Q: What is the target, and where is the site?

A: It is a HicB family antitoxin from a Chloroflexota type II toxin-antitoxin system, possibly just one domain. The site spans strands, loops and a helix, mixing hydrophobic side chains with glutamates.

Q: The target sequence is: MKLYNIRLNLEWDEASQTYSVTSPDVPEMFTFGRNLAEIQRNVQEAVELLLEVLDERGETRPVALQPFESTELMLPVPA

The starting nanobody, our binder, is: QVQLVESGGGLVQAGGSLRLSCAASGITISNAIVGWYRQAPGKERELVAGIAIFIDVTYYADSVKGRFTISRDNAKNTVYLQMNSLKPEDTAVYYCAAIVRDNPRSFYWGQGTQVTVSS

A model of the two together, with the target as the first chain:
């Protein structure tokens, strides 16, 4: 399985009841989500769009957005 | 044809204020996710502030919290960055970028506007 492994910074926005989502590994990325499933989907969407633009312009991908293979995942589980 | 145009940059003394504008054409920003980024010479581009307009979610980098405010005017199709208490470290080219959720989806960048903060 080829994956991207990026760190996410989640910050709760009280007014909208939604997390803002950024990444130190993908400085161009900004998205949002109300829960982990929505965050994962929206992050995937934002990363895919960014990669398309970078590839079209011939720009270098960030190191974190160069795919690697793994048979292990770290999954956050709510307490 | 989609275009993002930044304006409002310039030279200002430390402690001063500037308001940047990101005017969009060819798209409607009310369904967009917009970010303000900056890049100083010899440094990587960094996200400074962001807004997911249709749900009003905002983000600020720690280095600018309490000093910068992102806002929008949907009628003018424009996003703003109000920059107060400016420091020499804020000197950079500032860019806006947008993900537009219209069909087809796309990621757009502006040309940038220079901000220079003198001591």

Numbering is sequential along each chain. How do they meet?

A: Binder Ile33 and CDR2 cover target Phe30 and Phe32, CDR3 lies along the helix around Ala46 and Leu49, and the framework reaches Glu28 and Glu11. All structures and outcomes here are a model's predictions, plausible but not measured. Each design makes swaps in the best binder so far, called the parent.

Q: What does isoleucine 99 to tryptophan, in CDR3, do to binding?

A: It enhances predicted binding. Isoleucine touches just target Ala46, whereas tryptophan also reaches Glu28, Met29, Leu49 and Leu50 and hydrogen-bonds to the Glu28 backbone. The large ring seems to fill the space between loop and helix, with its NH supplying a donor. Binder Arg105 also shifts its salt bridge from target Glu45 to Glu52. This design becomes the parent.

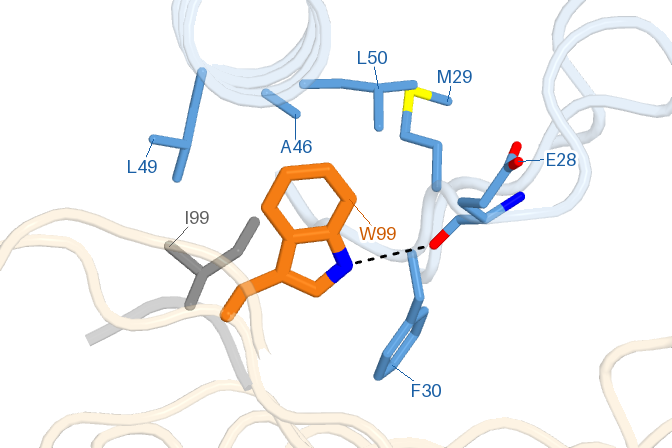
Isoleucine 99 to tryptophan near target Glu28, Met29, Ala46 and Leu50, with the old side chain gray, the new orange and target residues blue. These views use one predicted model apiece and draw its polar contacts as dashes; the description keeps to bonds found in a majority of the models.

Q: Is binding better or worse with valine 57 to threonine in CDR2 and arginine 105 to tyrosine in CDR3?

A: Worse, by prediction. Threonine keeps valine's packing on target Ser20 and Phe32 and hydrogen-bonds to Ser16 and Thr18. But tyrosine gives up arginine's hold on Leu49 and Glu52, and binder Trp99 slips off Ala46 and Leu50. The new bonds apparently cannot compensate, though the swaps' effects are entangled.

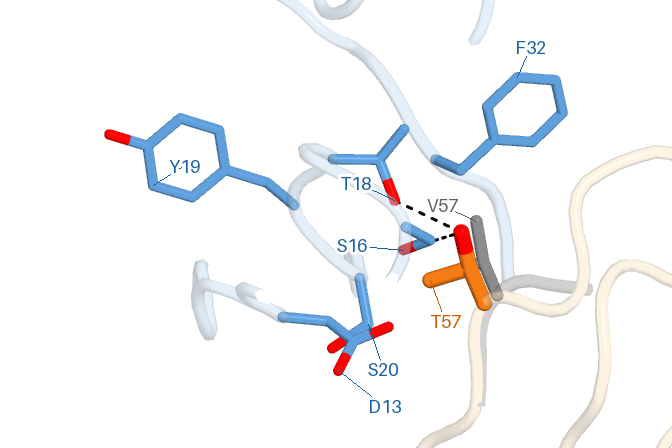
Valine 57 to threonine beside target Ser16, Thr18, Ser20 and Phe32.

Q: Does a design with glycine 50 to aspartate and threonine 58 to isoleucine, both in CDR2, lose affinity?

A: Yes, the predicted loss is large, and no reliable pose emerges. In the parent, Gly50 grazes target Phe30, and Thr58 grazes Asp13 and Ser20. A charge forced against the Phe30 ring could be costly, but either swap might be responsible.

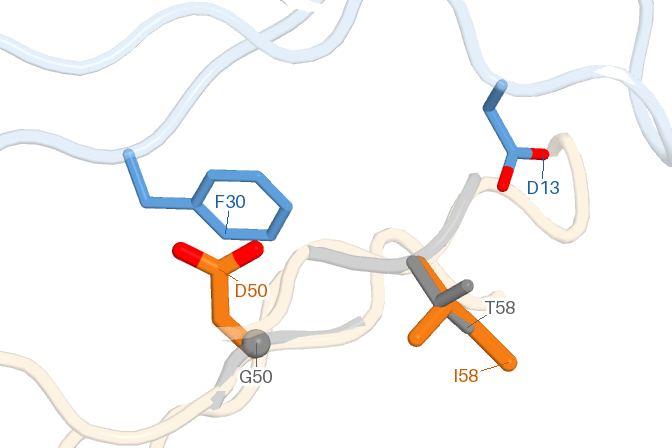
Glycine 50 to aspartate and threonine 58 to isoleucine, overlaid on the parent's pose near target Asp13 and Phe30.

Q: Is isoleucine 33 to valine, in CDR1, worth pursuing?

A: No, it is predicted to bind worse. Valine is a methylene shorter but still rests on target Phe30 and Phe32, so the contacts do not explain the decline.

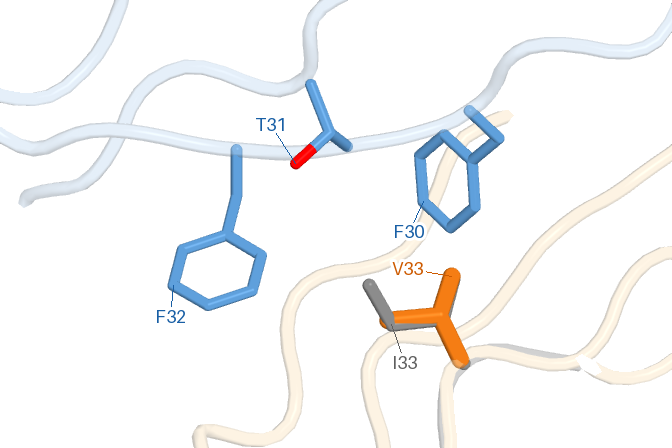
Isoleucine 33 to valine beside target Phe30, Thr31 and Phe32.

Q: How does arginine 105 to tyrosine affect binding on its own?

A: It impairs modelled binding. Tyrosine still lies against target Leu49 but cannot form the Glu52 salt bridge, and binder Trp99 loses Leu50. Arginine probably suits this spot because its aliphatic stem covers the leucine while its charged tip meets the glutamate.

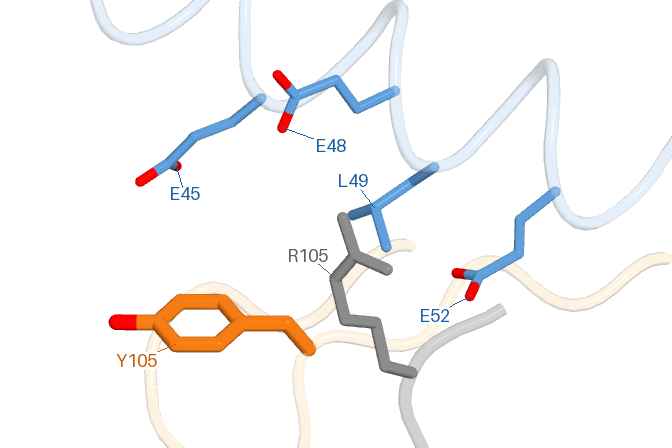
Arginine 105 to tyrosine near target Glu48, Leu49 and Glu52.

Q: Does glycine 50 to asparagine leave binding better or worse than the parent's?

A: Much worse in the prediction, with no convincing placement on the target. Asparagine is neutral, so charge alone cannot be the trouble here. More likely, the binder sits so close to target Phe30 that a side chain has no room.

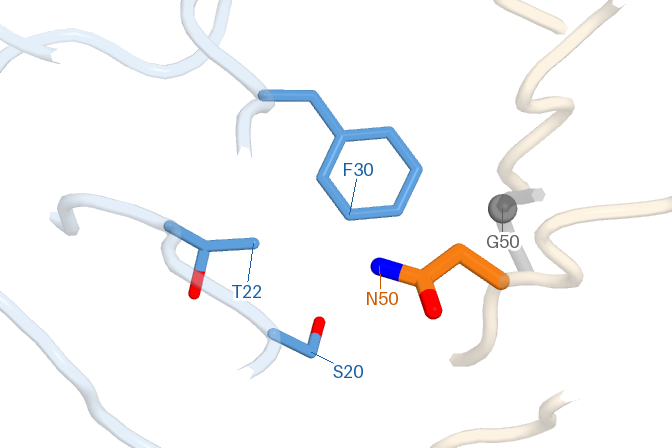
Glycine 50 to asparagine near target Ser20, Thr22 and Phe30.

Q: Is affinity lost with glycine 50 to phenylalanine plus arginine 105 to tyrosine?

A: Yes, predicted affinity falls sharply, and the pose is uncertain. The tyrosine is already unfavorable alone, but there the complex holds together. The further damage suggests that even a hydrophobic ring at binder position 50 cannot fit beside target Phe30.

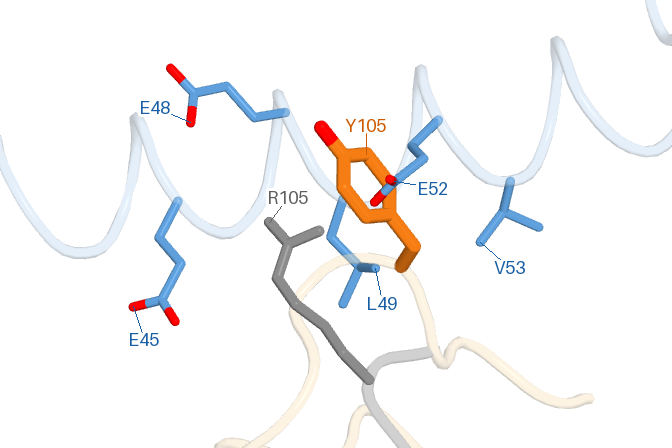
Arginine 105 to tyrosine, overlaid on the parent's pose near target Leu49, Glu52 and Val53.

Q: Is it worth pursuing isoleucine 33 to asparagine with valine 57 to alanine?

A: Not for binding, which is predicted to stay about the same. Asparagine keeps target Phe30 but loses Phe32, while alanine keeps Phe32 but loses Thr18 and Ser20. Binder Phe54 and Ile55 also leave Phe32. The contacts do not explain why this is tolerated when valine at 33 is not. The parent stays.

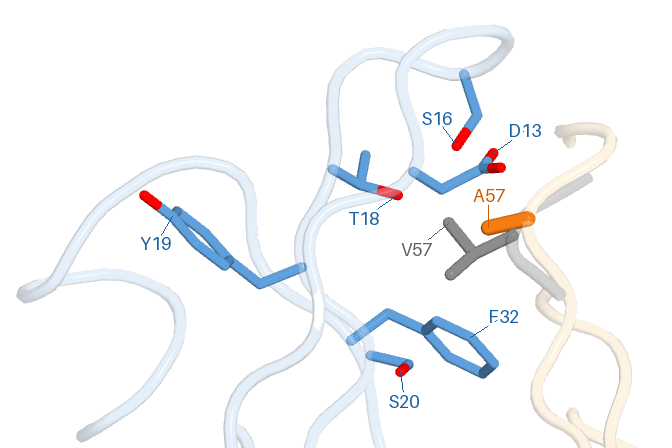
Valine 57 to alanine near target Thr18, Ser20 and Phe32.

Q: Explain the effect of tyrosine 59 to threonine, in CDR2.

A: It weakens predicted binding and leaves the pose in doubt. The parent's tyrosine lies across target Thr22 and Phe30. Threonine keeps a hydroxyl but probably lacks the reach and flat surface to cover them.

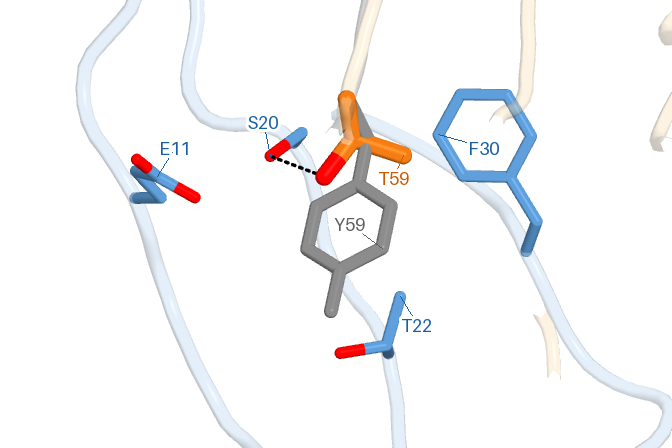
Tyrosine 59 to threonine near target Ser20, Thr22 and Phe30.

Q: Better or worse with arginine 101 to tyrosine, in CDR3?

A: Better, the model predicts. Arginine forms a salt bridge with target Glu45, whereas tyrosine packs along Glu45, Ala46 and Leu49. Covering this partly hydrophobic helix face seems worth more than the charge pair, even though binder Leu47 leaves target Phe30 and binder Asp62 nears the like-charged target Glu11. This is the new parent.

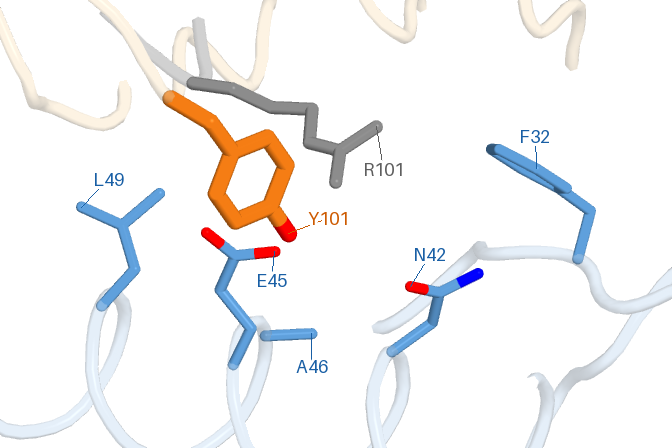
Arginine 101 to tyrosine beside target Glu45, Ala46 and Leu49.

Q: Do alanine 52 to lysine in CDR2 and phenylalanine 107 to leucine in CDR3 cost affinity?

A: No, predicted affinity rises. Lysine contacts target Phe32 as alanine does, perhaps through its long hydrocarbon stem. Leucine only brushes the helix, giving up phenylalanine's packing on Leu50 and a backbone hydrogen bond to Arg57. Meanwhile binder Leu47 regains target Phe30, and binder Tyr59 moves from Phe30 to Phe32. The binder may be seated better, but neither swap can be credited alone. Both carry forward.

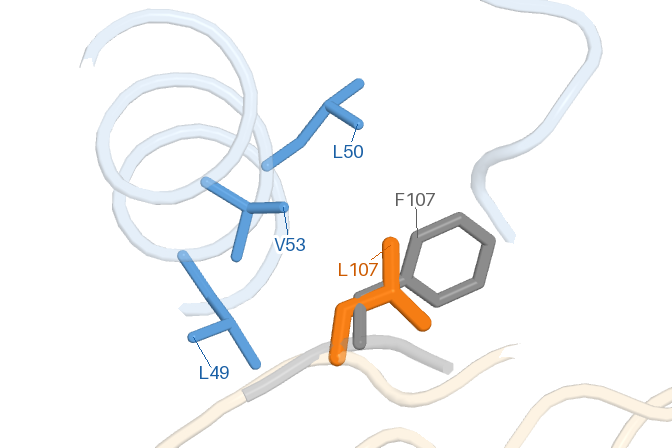
Phenylalanine 107 to leucine near target Leu49, Leu50 and Val53.

Q: Does isoleucine 33 to proline merit following up?

A: No, it is expected to bind far worse, and no dependable pose is found. Isoleucine spans target Phe30 and Phe32. Since a design with asparagine here holds up, proline's rigid backbone and missing NH are likelier culprits than lost packing.

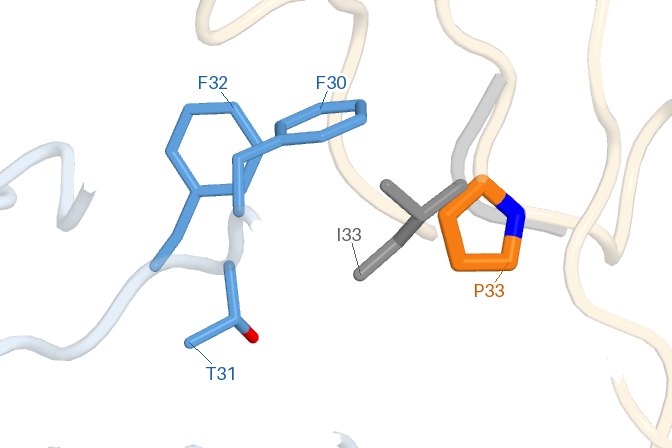
Isoleucine 33 to proline, overlaid on the parent's pose beside target Phe30 and Phe32.

Q: What happens to binding with aspartate 56 to glycine and valine 57 to alanine, in CDR2?

A: Predicted binding barely changes. Binder position 56 has no lasting contact either way. Alanine lets go of target Ser16 and Thr18 but keeps Phe32, again suggesting that valine's extra reach is dispensable. Neither swap is kept.

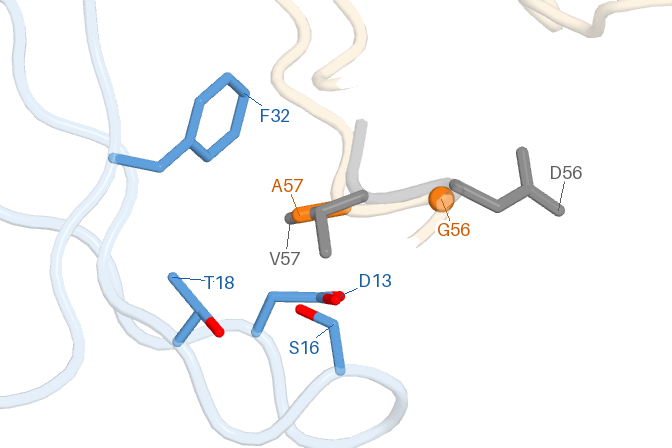
Valine 57 to alanine and aspartate 56 to glycine near target Ser16, Thr18 and Phe32.

Q: With phenylalanine 54 to serine in CDR2 and tryptophan 99 to isoleucine, is binding better or worse?

A: Far worse, as modelled. Binder position 54 makes no firm contact before or after. Isoleucine touches target Ala46 and Leu49 but loses tryptophan's reach to Glu28, Met29 and Leu50. Given the earlier gain from tryptophan alone, its removal is the likely cause, although the serine may contribute.

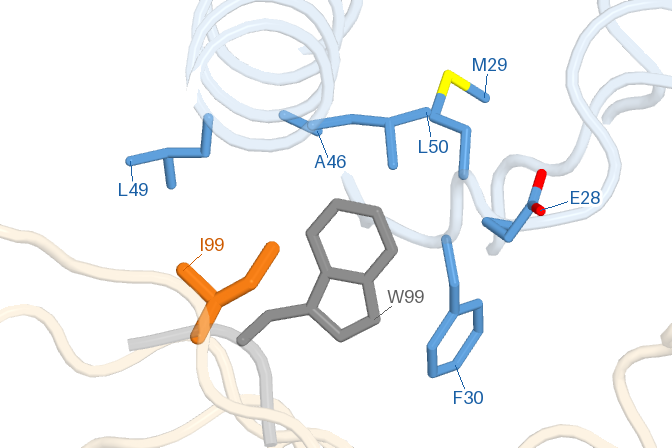
Tryptophan 99 to isoleucine near target Glu28, Met29, Ala46 and Leu50.

Q: Does asparagine 103 to proline, in CDR3, reduce affinity?

A: No, computed affinity is about preserved. Neither residue engages the target, and the loop seems to accept proline here. Binder Arg105 gains a salt bridge to target Glu48 without evident benefit, so the parent is unchanged.

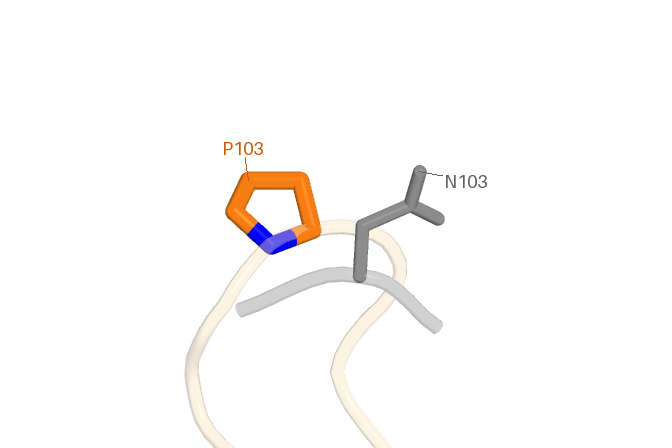
Asparagine 103 to proline, with no target residue close enough to draw.

Q: Is valine 57 to tyrosine worth taking further?

A: No, predicted binding is much worse, with no trustworthy pose. Valine nestles among target Ser16, Thr18 and Phe32. With alanine tolerated, the simplest inference is that the ring is too large for this space.

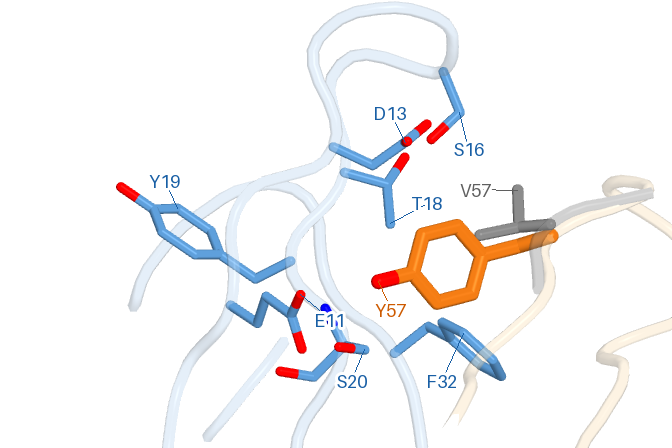
Valine 57 to tyrosine, overlaid on the parent's pose near target Ser16, Thr18 and Phe32.

Q: What do tyrosine 101 to phenylalanine and serine 106 to glycine, in CDR3, do to binding?

A: They leave it about level in the prediction. Phenylalanine covers target Glu45, Ala46 and Leu49 just as tyrosine does, suggesting that the ring matters more than the hydroxyl. Binder position 106 only skims the helix with either residue. The parent stands.

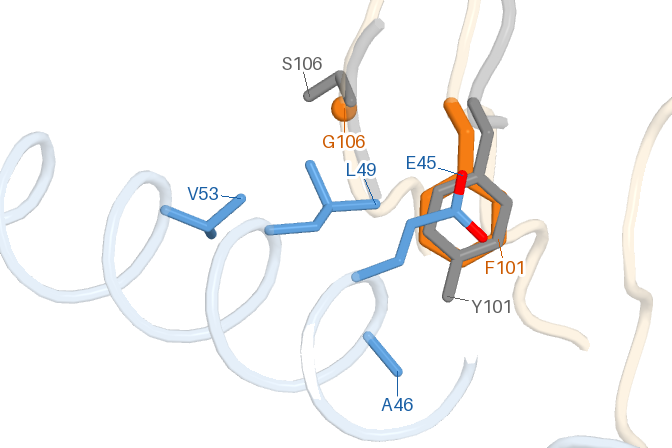
Tyrosine 101 to phenylalanine and serine 106 to glycine near target Glu45, Ala46, Leu49 and Val53.

Q: Which design is best overall?

A: The one carrying Lys52, Trp99, Tyr101 and Leu107. It is predicted to bind far better than the starting nanobody, with a confidently modelled interface.

Its sequence is: QVQLVESGGGLVQAGGSLRLSCAASGITISNAIVGWYRQAPGKERELVAGIKIFIDVTYYADSVKGRFTISRDNAKNTVYLQMNSLKPEDTAVYYCAAWVYDNPRSLYWGQGTQVTVSS

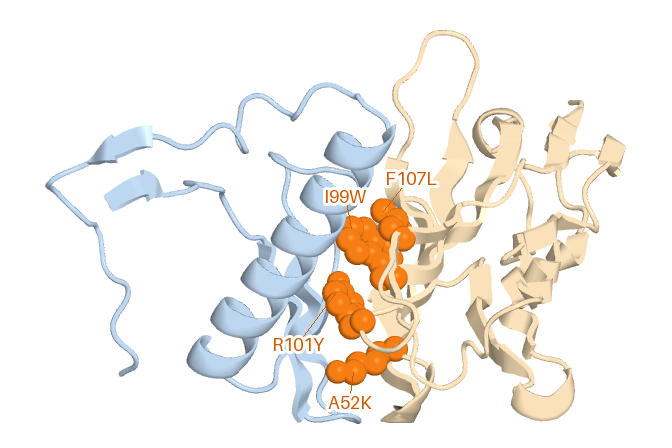
The final complex, with the target pale blue, the binder pale orange and side chains that differ from the start as orange spheres.

Q: What does this target want from a binder?

A: Along the helix, the predictions favor rings and a well-placed positive charge: tryptophan at binder position 99 spanning target Glu28 and Met29 to Ala46 and Leu50, an aromatic at 101 over Glu45, Ala46 and Leu49, and arginine at 105 reaching Glu52.

Around target Phe30 and Phe32, they favor a close fit, with binder Gly50, a small residue at 57, the ring of Tyr59, and Ile33, though asparagine there is tolerated alongside Ala57. Lys52 and Leu107 are supported only as a pair. In the framework, Tyr37 holds target Glu28, Leu47 meets Phe30 and Lys65 pairs with Glu11, but none is tested by a swap.

The predictions argue against adding a side chain at binder position 50, bulk at 57, valine or proline at 33, tyrosine at 105, and shrinking 59 or 99. Positions 56, 103 and 106 appear tolerant, but the swaps tried there offer no gain.